Biochemist: The surface our nanobody is to cover is a helical stretch and a neighbouring loop on the eukaryotic protein dynein light chain roadblock.

The target sequence is: MSGYEAEETIKRIKSHKGVQAVLIVNNDGVPIYSSTSDEEFAIDHAALISQLAAKAKSTIRTLDPTNDMTFLRIRSKKHEIMIAPDKEYALIVIQNPNAGTDAEITELA

The starting nanobody is: QVQLVESGGGLVQAEGSLRLSCLVSGDTSNANYMGWYRQAPGKQREFVARIFRSGGPSYADSVRGRFTISKDNSKKTLYLQMGSLQPEDTAVYYCRLLAFESYWGQGTQVTVSS

The predicted pose of the binder on its target:
Amino acid sequence: MSGYEAEETIKRIKSHKGVQAVLIVNNDGVPIYSSTSDEEFAIDHAALISQLAAKAKSTIRTLDPTNDMTFLRIRSKKHEIMIAPDKEYALIVIQNPNAGTDAEITELA
Amino acid sequence: QVQLVESGGGLVQAEGSLRLSCLVSGDTSNANYMGWYRQAPGKQREFVARIFRSGGPSYADSVRGRFTISKDNSKKTLYLQMGSLQPEDTAVYYCRLLAFESYWGQGTQVTVSS
């Protein structure tokens, strides 16, 4: 995927209401792109979420060796975190779990 | 279980140098990075330098060019070479290892006198 195509994809994701950060991470969970200037936030989220996703992927393959995890979503009290692995990279999106609802109400008002 | 023990802190004159060491015990095979943080009196703990398992080092802007992070895997030791020290570098310096959990050392005091 070219740098232009990746940039355009990131722009579309960032336009969704409630998106707080978009990260692209390599196979070691190191961010190679971050939409936020909060470096500590980006690095710790990338590292921890990548490790969790690797375990989830292993779990899915253990349960069914013909299957693959394509997408993991974690909803907590304050955030919804999504990770979509790709061949050599993974996309991580961190968003406010209530932002869609609150944003829809705000837009209607 | 991982334990981190810092050493090498002390009192040094401005423009001086110190080398901090962080001895690591336990299983570090899952570590994403190791790094140094510092906390000056009345301030929040702040990032100083980190080194990723498979990547190179990165530094806070305030120390870039003056500090060097390195590690010796055979000695299980992380180092911070601090040069051109200034009074604003005075702080307690903490070693951190991030894996599934975050591990911190107890810290070592660095005091830079003018």

What is that surface like?

Structural biologist: The loop runs from Asp28 to Pro31. The helical part offers acidic Glu39, Glu40 and Asp44, nonpolar Ile43, Ala47 and Leu48, then Gln51 and Lys55. Numbering is sequential along each chain, with no antibody scheme. All structures and binding changes here are computed by a prediction model, not measured. The starting nanobody is our running best, though the model cannot place it confidently.

Biochemist: The first candidate has threonine in place of the binder's Tyr33 in CDR1 and aspartate in place of Ala99 in CDR3. How does it fare?

Structural biologist: It is less likely to bind, by the model. It trades away an aromatic ring and adds negative charge, but neither design docks reliably, so contacts offer no explanation.

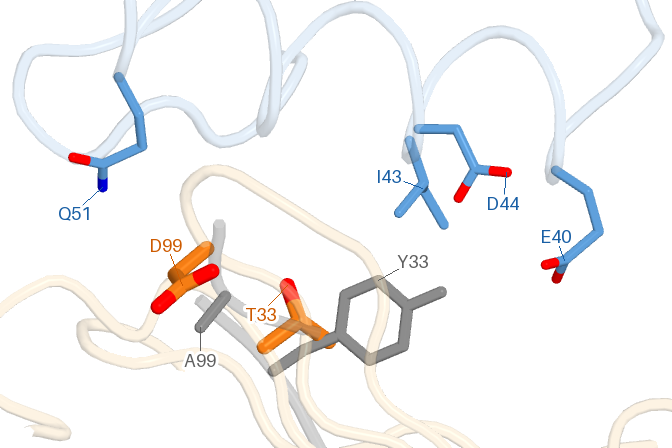
Threonine in place of Tyr33 and aspartate in place of Ala99, with old side chains gray, new ones orange, and target Glu40, Ile43, Asp44 and Gln51 blue. In every panel, a dashed line is a polar contact in that particular model; the discussion ignores those that don't recur across predictions.

Biochemist: What about tyrosine in place of Leu98, in CDR3?

Structural biologist: Predicted binding becomes less likely. The side chain gains a ring and a hydroxyl, with no dependable placement to show what they meet.

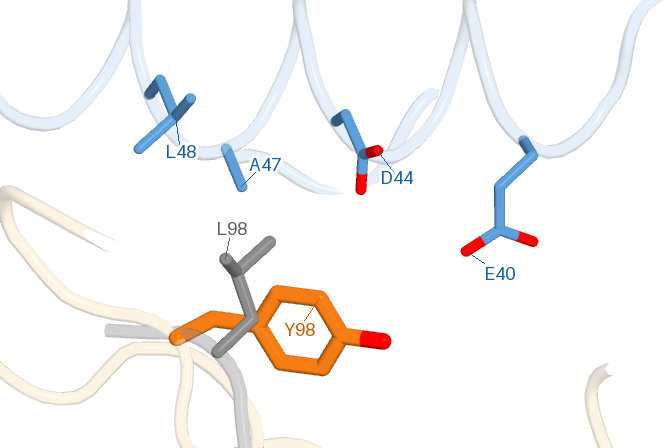
Tyrosine in place of Leu98, with target Glu40, Asp44, Ala47 and Leu48.

Biochemist: Phenylalanine in place of Tyr33, plus serine in place of Arg50 and arginine in place of Ser54, both in CDR2?

Structural biologist: The model rates this less likely to bind. A hydroxyl leaves CDR1 and a positive charge moves along CDR2, but the docking stays uncertain.

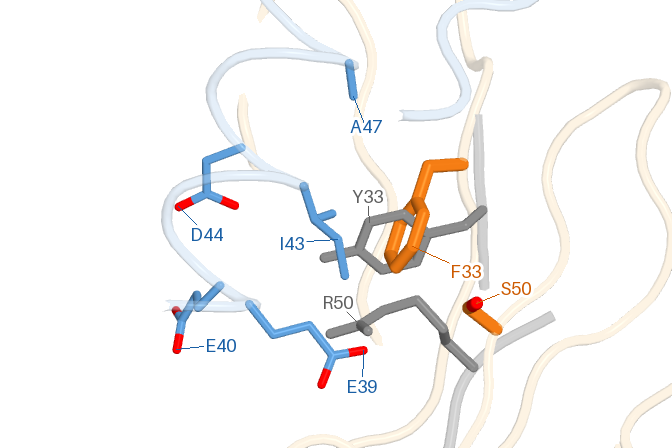
Phenylalanine in place of Tyr33 and serine in place of Arg50, with target Glu40, Ile43 and Asp44.

Biochemist: Within CDR2, threonine in place of Arg50 and tyrosine in place of Phe52?

Structural biologist: Binding is again less likely, by the model. Without a trustworthy complex, I cannot separate the lost charge from the added hydroxyl.

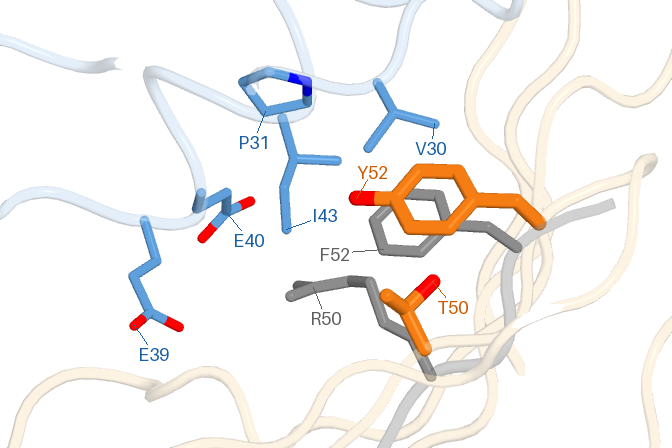
Threonine in place of Arg50 and tyrosine in place of Phe52, with target Val30, Glu39, Glu40 and Ile43.

Biochemist: Leucine in place of Asn32 and alanine in place of Tyr33 in CDR1, with tryptophan in place of Phe100 in CDR3?

Structural biologist: That candidate is predicted to be less likely to bind. CDR1 loses polar groups and CDR3 gains bulk, yet no clear interface emerges.

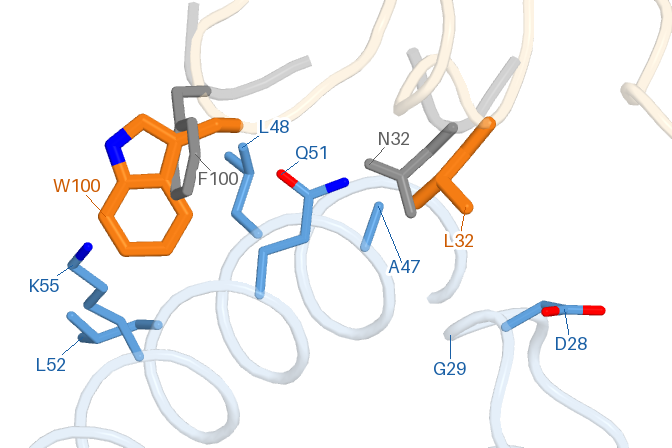
Leucine in place of Asn32 and tryptophan in place of Phe100, with target Ala47, Gln51 and Lys55.

Biochemist: And just isoleucine in place of Arg50?

Structural biologist: The modelled chance of binding falls. Positive charge may be useful against this acidic surface, though no reliable contacts back that inference here.

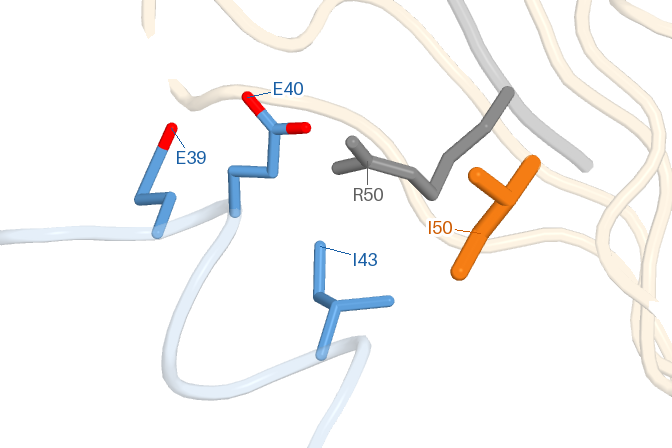
Isoleucine in place of Arg50, with target Glu39, Glu40 and Ile43.

Biochemist: Arginine in place of Tyr33, glycine in place of Arg53 in CDR2, and valine in place of Phe100?

Structural biologist: By the model, it is less likely to bind. Charge shifts between loops and two rings disappear, while the placement remains unresolved.

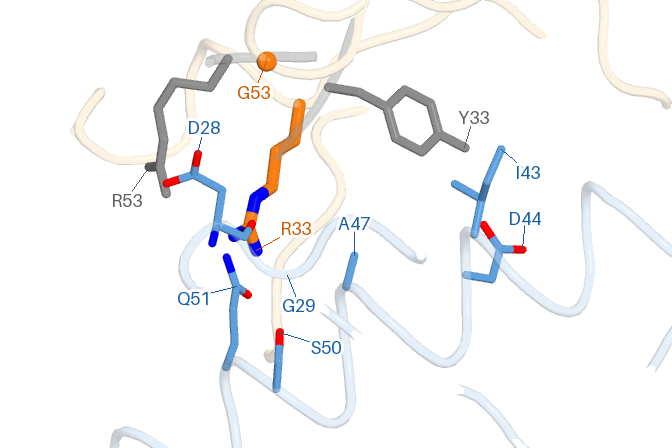
Arginine in place of Tyr33 and glycine in place of Arg53, with target Asp28, Ile43 and Asp44.

Biochemist: Tryptophan in place of Asn32, isoleucine in place of Arg50 and lysine in place of Ser54?

Structural biologist: This too comes out less likely to bind in the prediction, with no settled complex to say why. The starting nanobody remains the running best.

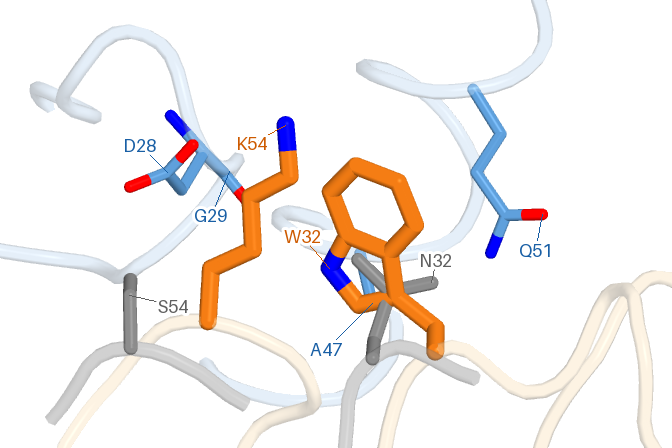
Tryptophan in place of Asn32 and lysine in place of Ser54, with target Asp28, Gly29 and Gln51.

Biochemist: Tryptophan in place of Phe52 and asparagine in place of Ser54?

Structural biologist: The model finds this more likely to bind, and it becomes the running best. The nanobody now docks confidently, with Trp52 against target Val30 and Ile43 and Asn54 hydrogen bonding to target Asp28. A broad ring plausibly suits that nonpolar patch, and an amide can donate to the carboxylate. The substitutions arrive together, so they share the credit.

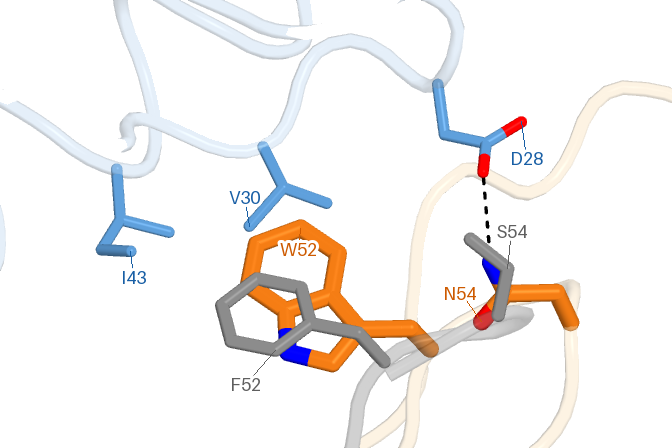
Tryptophan in place of Phe52 and asparagine in place of Ser54, with target Asp28, Val30 and Ile43.

Biochemist: On that background, proline in place of Tyr33, with glycine in place of Arg96 and histidine in place of Leu98 in CDR3?

Structural biologist: It is far less likely to bind, by the model, and can no longer be placed. In the running best, Tyr33 rests on target Ile43 and hydrogen bonds to Asp44, Arg96 forms a salt bridge with that aspartate, and Leu98 lies against it and target Leu48. Changing these partners of Asp44 all at once may be too disruptive.

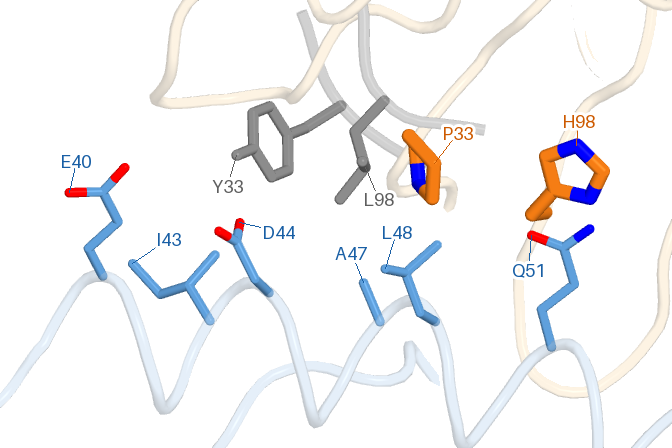
Proline in place of Tyr33 and histidine in place of Leu98, with target Ile43, Asp44 and Leu48.

Biochemist: Isoleucine in place of Ser102, in CDR3?

Structural biologist: Binding is predicted to be less likely. Ser102 has no consistent partner on the target, yet the docking turns uncertain with the larger, nonpolar residue. The contacts do not account for it.

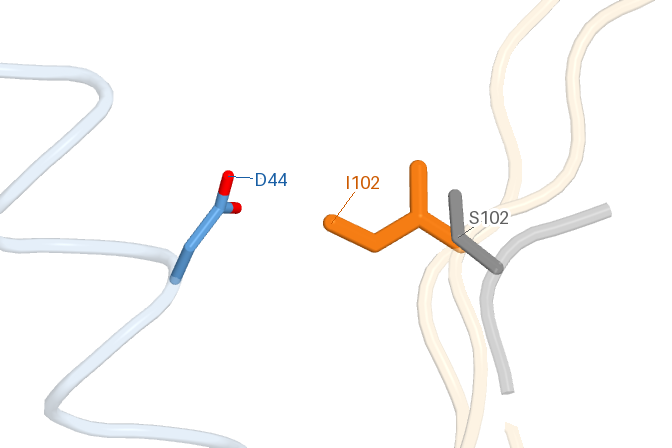
Isoleucine in place of Ser102, with target Asp44.

Biochemist: Serine in place of Tyr33, serine in place of Arg50 and glutamate in place of Ala99?

Structural biologist: The modelled likelihood of binding drops sharply, and the defined interface goes. Besides the contacts of Tyr33, this gives up Arg50's salt bridge to target Glu40 and its packing on Ile43. Ala99 only grazes target Leu48 and Gln51. Making the binder more negative against an acidic helix probably contributes.

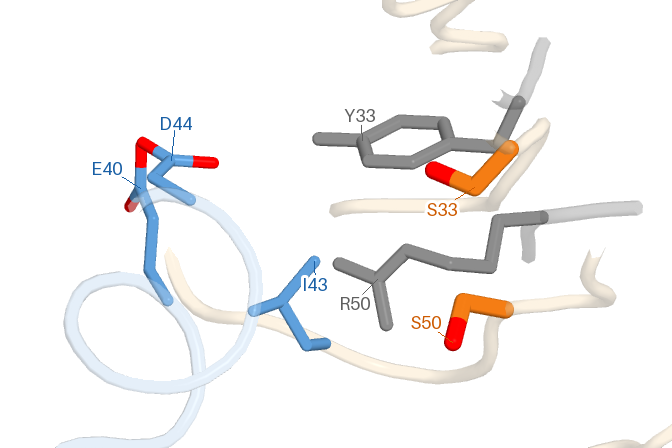
Serine in place of both Tyr33 and Arg50, with target Glu40, Ile43 and Asp44.

Biochemist: Glycine in place of Asn30 in CDR1, leucine in place of Arg96 and valine in place of Leu98?

Structural biologist: This is much less likely to bind, says the model, which loses the placement. Asn30 has a backbone hydrogen bond to target Gln51, which a flexible glycine might loosen. Leucine cannot keep Arg96's salt bridge to target Asp44, and valine has less reach toward target Leu48. Any of these could matter.

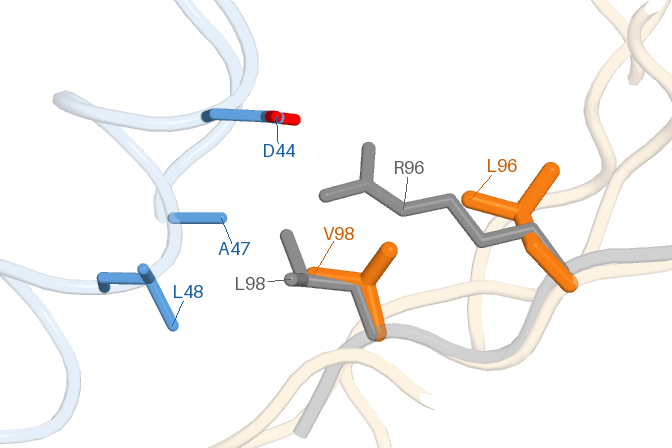
Leucine in place of Arg96 and valine in place of Leu98, laid onto the earlier design's pose, with target Asp44, Ala47 and Leu48.

Biochemist: Leucine in place of Tyr33, tyrosine in place of Leu98 and isoleucine in place of Ser102?

Structural biologist: By the model, this is far more likely to bind, making it the running best. Leu33 sits on target Ala47, giving up the tyrosine's contacts with Ile43 and Asp44. Tyr98 now supplies a hydrogen bond to Asp44, keeps the leucine's packing on Asp44 and Leu48, and also covers Ala47. Ile102 reaches target Leu48.

Elsewhere, binder Asn32 gains a hydrogen bond to the backbone of target Ala47, Arg50 a salt bridge to target Glu39, and Trp52 contact with target Gly29, while framework Phe47 leaves target Glu40. Tyr98 and Ile102 each lost ground alone on earlier backgrounds, so context seems to matter. Perhaps the smaller Leu33 leaves room for Tyr98, but Leu33 is never tested alone.

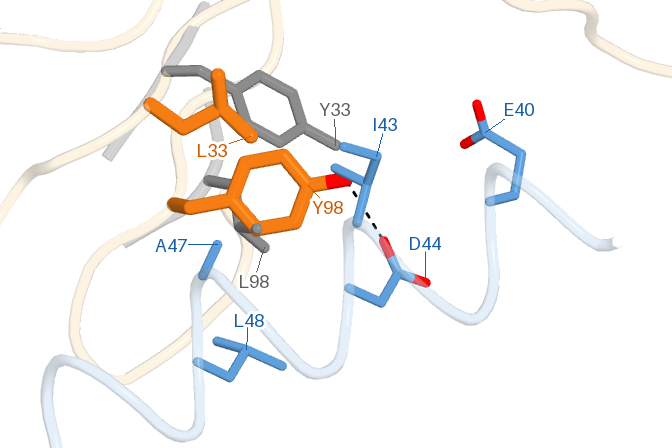
Leucine in place of Tyr33 and tyrosine in place of Leu98, with target Ile43, Asp44, Ala47 and Leu48.

Biochemist: From there, glutamate in place of Tyr98?

Structural biologist: Predicted binding becomes far less likely, and the complex is no longer well defined. Glutamate lacks the ring that covers target Ala47 and Leu48, and would probably repel Asp44, which the tyrosine hydrogen bonds to.

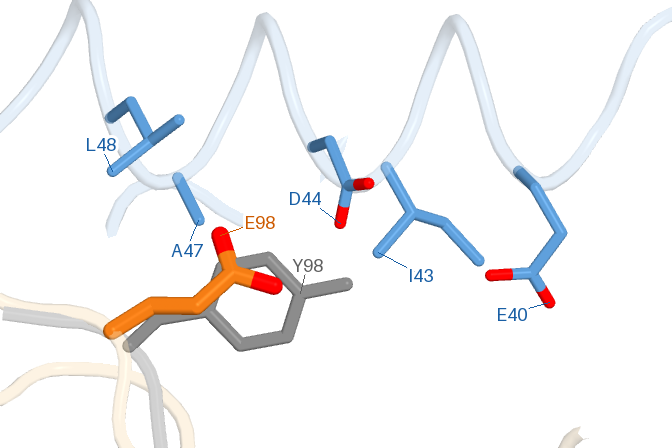
Glutamate in place of Tyr98, with target Asp44, Ala47 and Leu48.

Biochemist: Asparagine in place of Ala99?

Structural biologist: The model judges it more likely to bind, so it joins the running best. Alanine brushes target Leu48 and Gln51, and asparagine merely brushes Gln51. However, binder Tyr98 and Phe100 gain backbone hydrogen bonds to Gln51, which suggests an indirect benefit through the shape of CDR3.

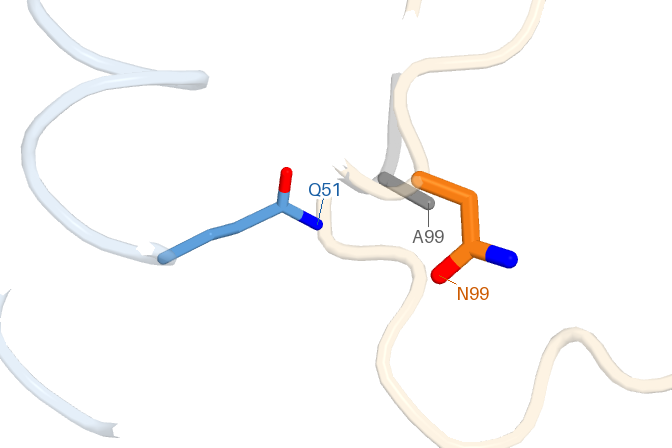
Asparagine in place of Ala99, with target Gln51.

Biochemist: Asparagine in place of Gly56, in CDR2?

Structural biologist: It is about as likely to bind as before, by the model. Glycine has no steady contact and asparagine only skims target Val30, so this position looks peripheral. The running best keeps Gly56.

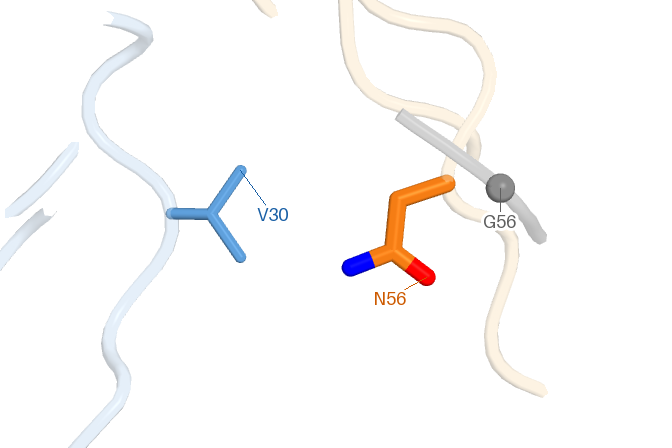
Asparagine in place of Gly56, with target Val30.

Biochemist: Phenylalanine in place of both Asn32 and Trp52?

Structural biologist: That makes binding much less likely in the model. Phe32 keeps the packing on target Ala47 and Gln51 and adds Asp28 and Gly29, but cannot make the asparagine's hydrogen bonds to Gln51 and the Ala47 backbone. Trp52 spans target Gly29, Val30, Pro31, Ile43 and Ala47, whereas Phe52 meets only Val30. Binder Leu33 also leaves Ala47, and Tyr98 loses its backbone bond to Gln51. Both substitutions plausibly cost something.

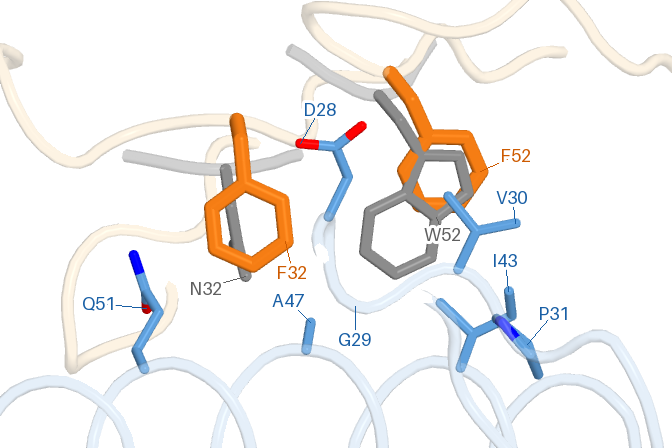
Phenylalanine in place of both Asn32 and Trp52, with target Gly29, Val30, Ile43, Ala47 and Gln51.

Biochemist: Which design is best overall?

Structural biologist: The one carrying Leu33, Trp52, Asn54, Tyr98, Asn99 and Ile102. It has a confidently predicted interface and is far more likely to bind than the start, by the model.

Its sequence is: QVQLVESGGGLVQAEGSLRLSCLVSGDTSNANLMGWYRQAPGKQREFVARIWRNGGPSYADSVRGRFTISKDNSKKTLYLQMGSLQPEDTAVYYCRLYNFEIYWGQGTQVTVSS

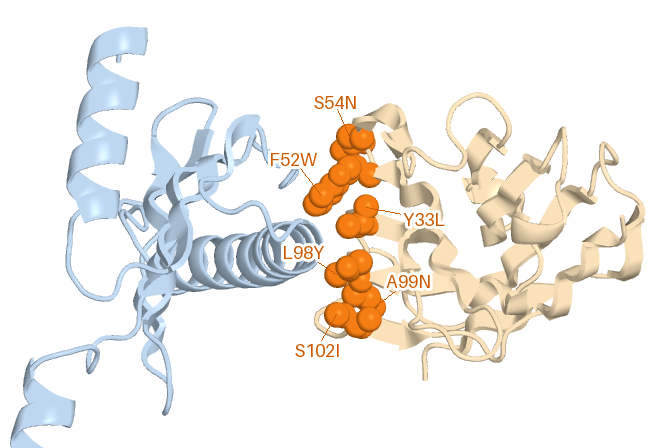
The whole final complex, with the target pale blue, the binder pale orange and side chains that differ from the start as orange spheres.

Biochemist: So what does this target want from a binder?

Structural biologist: The predictions favor positive charge and hydrogen bond donors facing its acids. Binder Arg50 pairs with target Glu39 and Glu40, and Arg96 with Glu40 and Asp44, while framework Tyr37 bonds to target Glu40 and Asn54 to target Asp28.

For the nonpolar surface, they favor a broad ring, Trp52, spanning the target's loop and Ile43, and the combination of Leu33, Tyr98 and Ile102 over target Ala47 and Leu48, with the tyrosine also bonding to Asp44. Target Gln51 takes hydrogen bonds from binder Asn32 and the backbone at 30, 98 and 100, apparently helped by Asn99, and Phe100 rests on target Gln51 and Lys55.

They disfavor an acid at binder position 98 and replacing Arg50. Candidates that remove Arg96, add an acid at 99 or put a bulky nonpolar residue at 32 also fare worse, though always alongside other substitutions.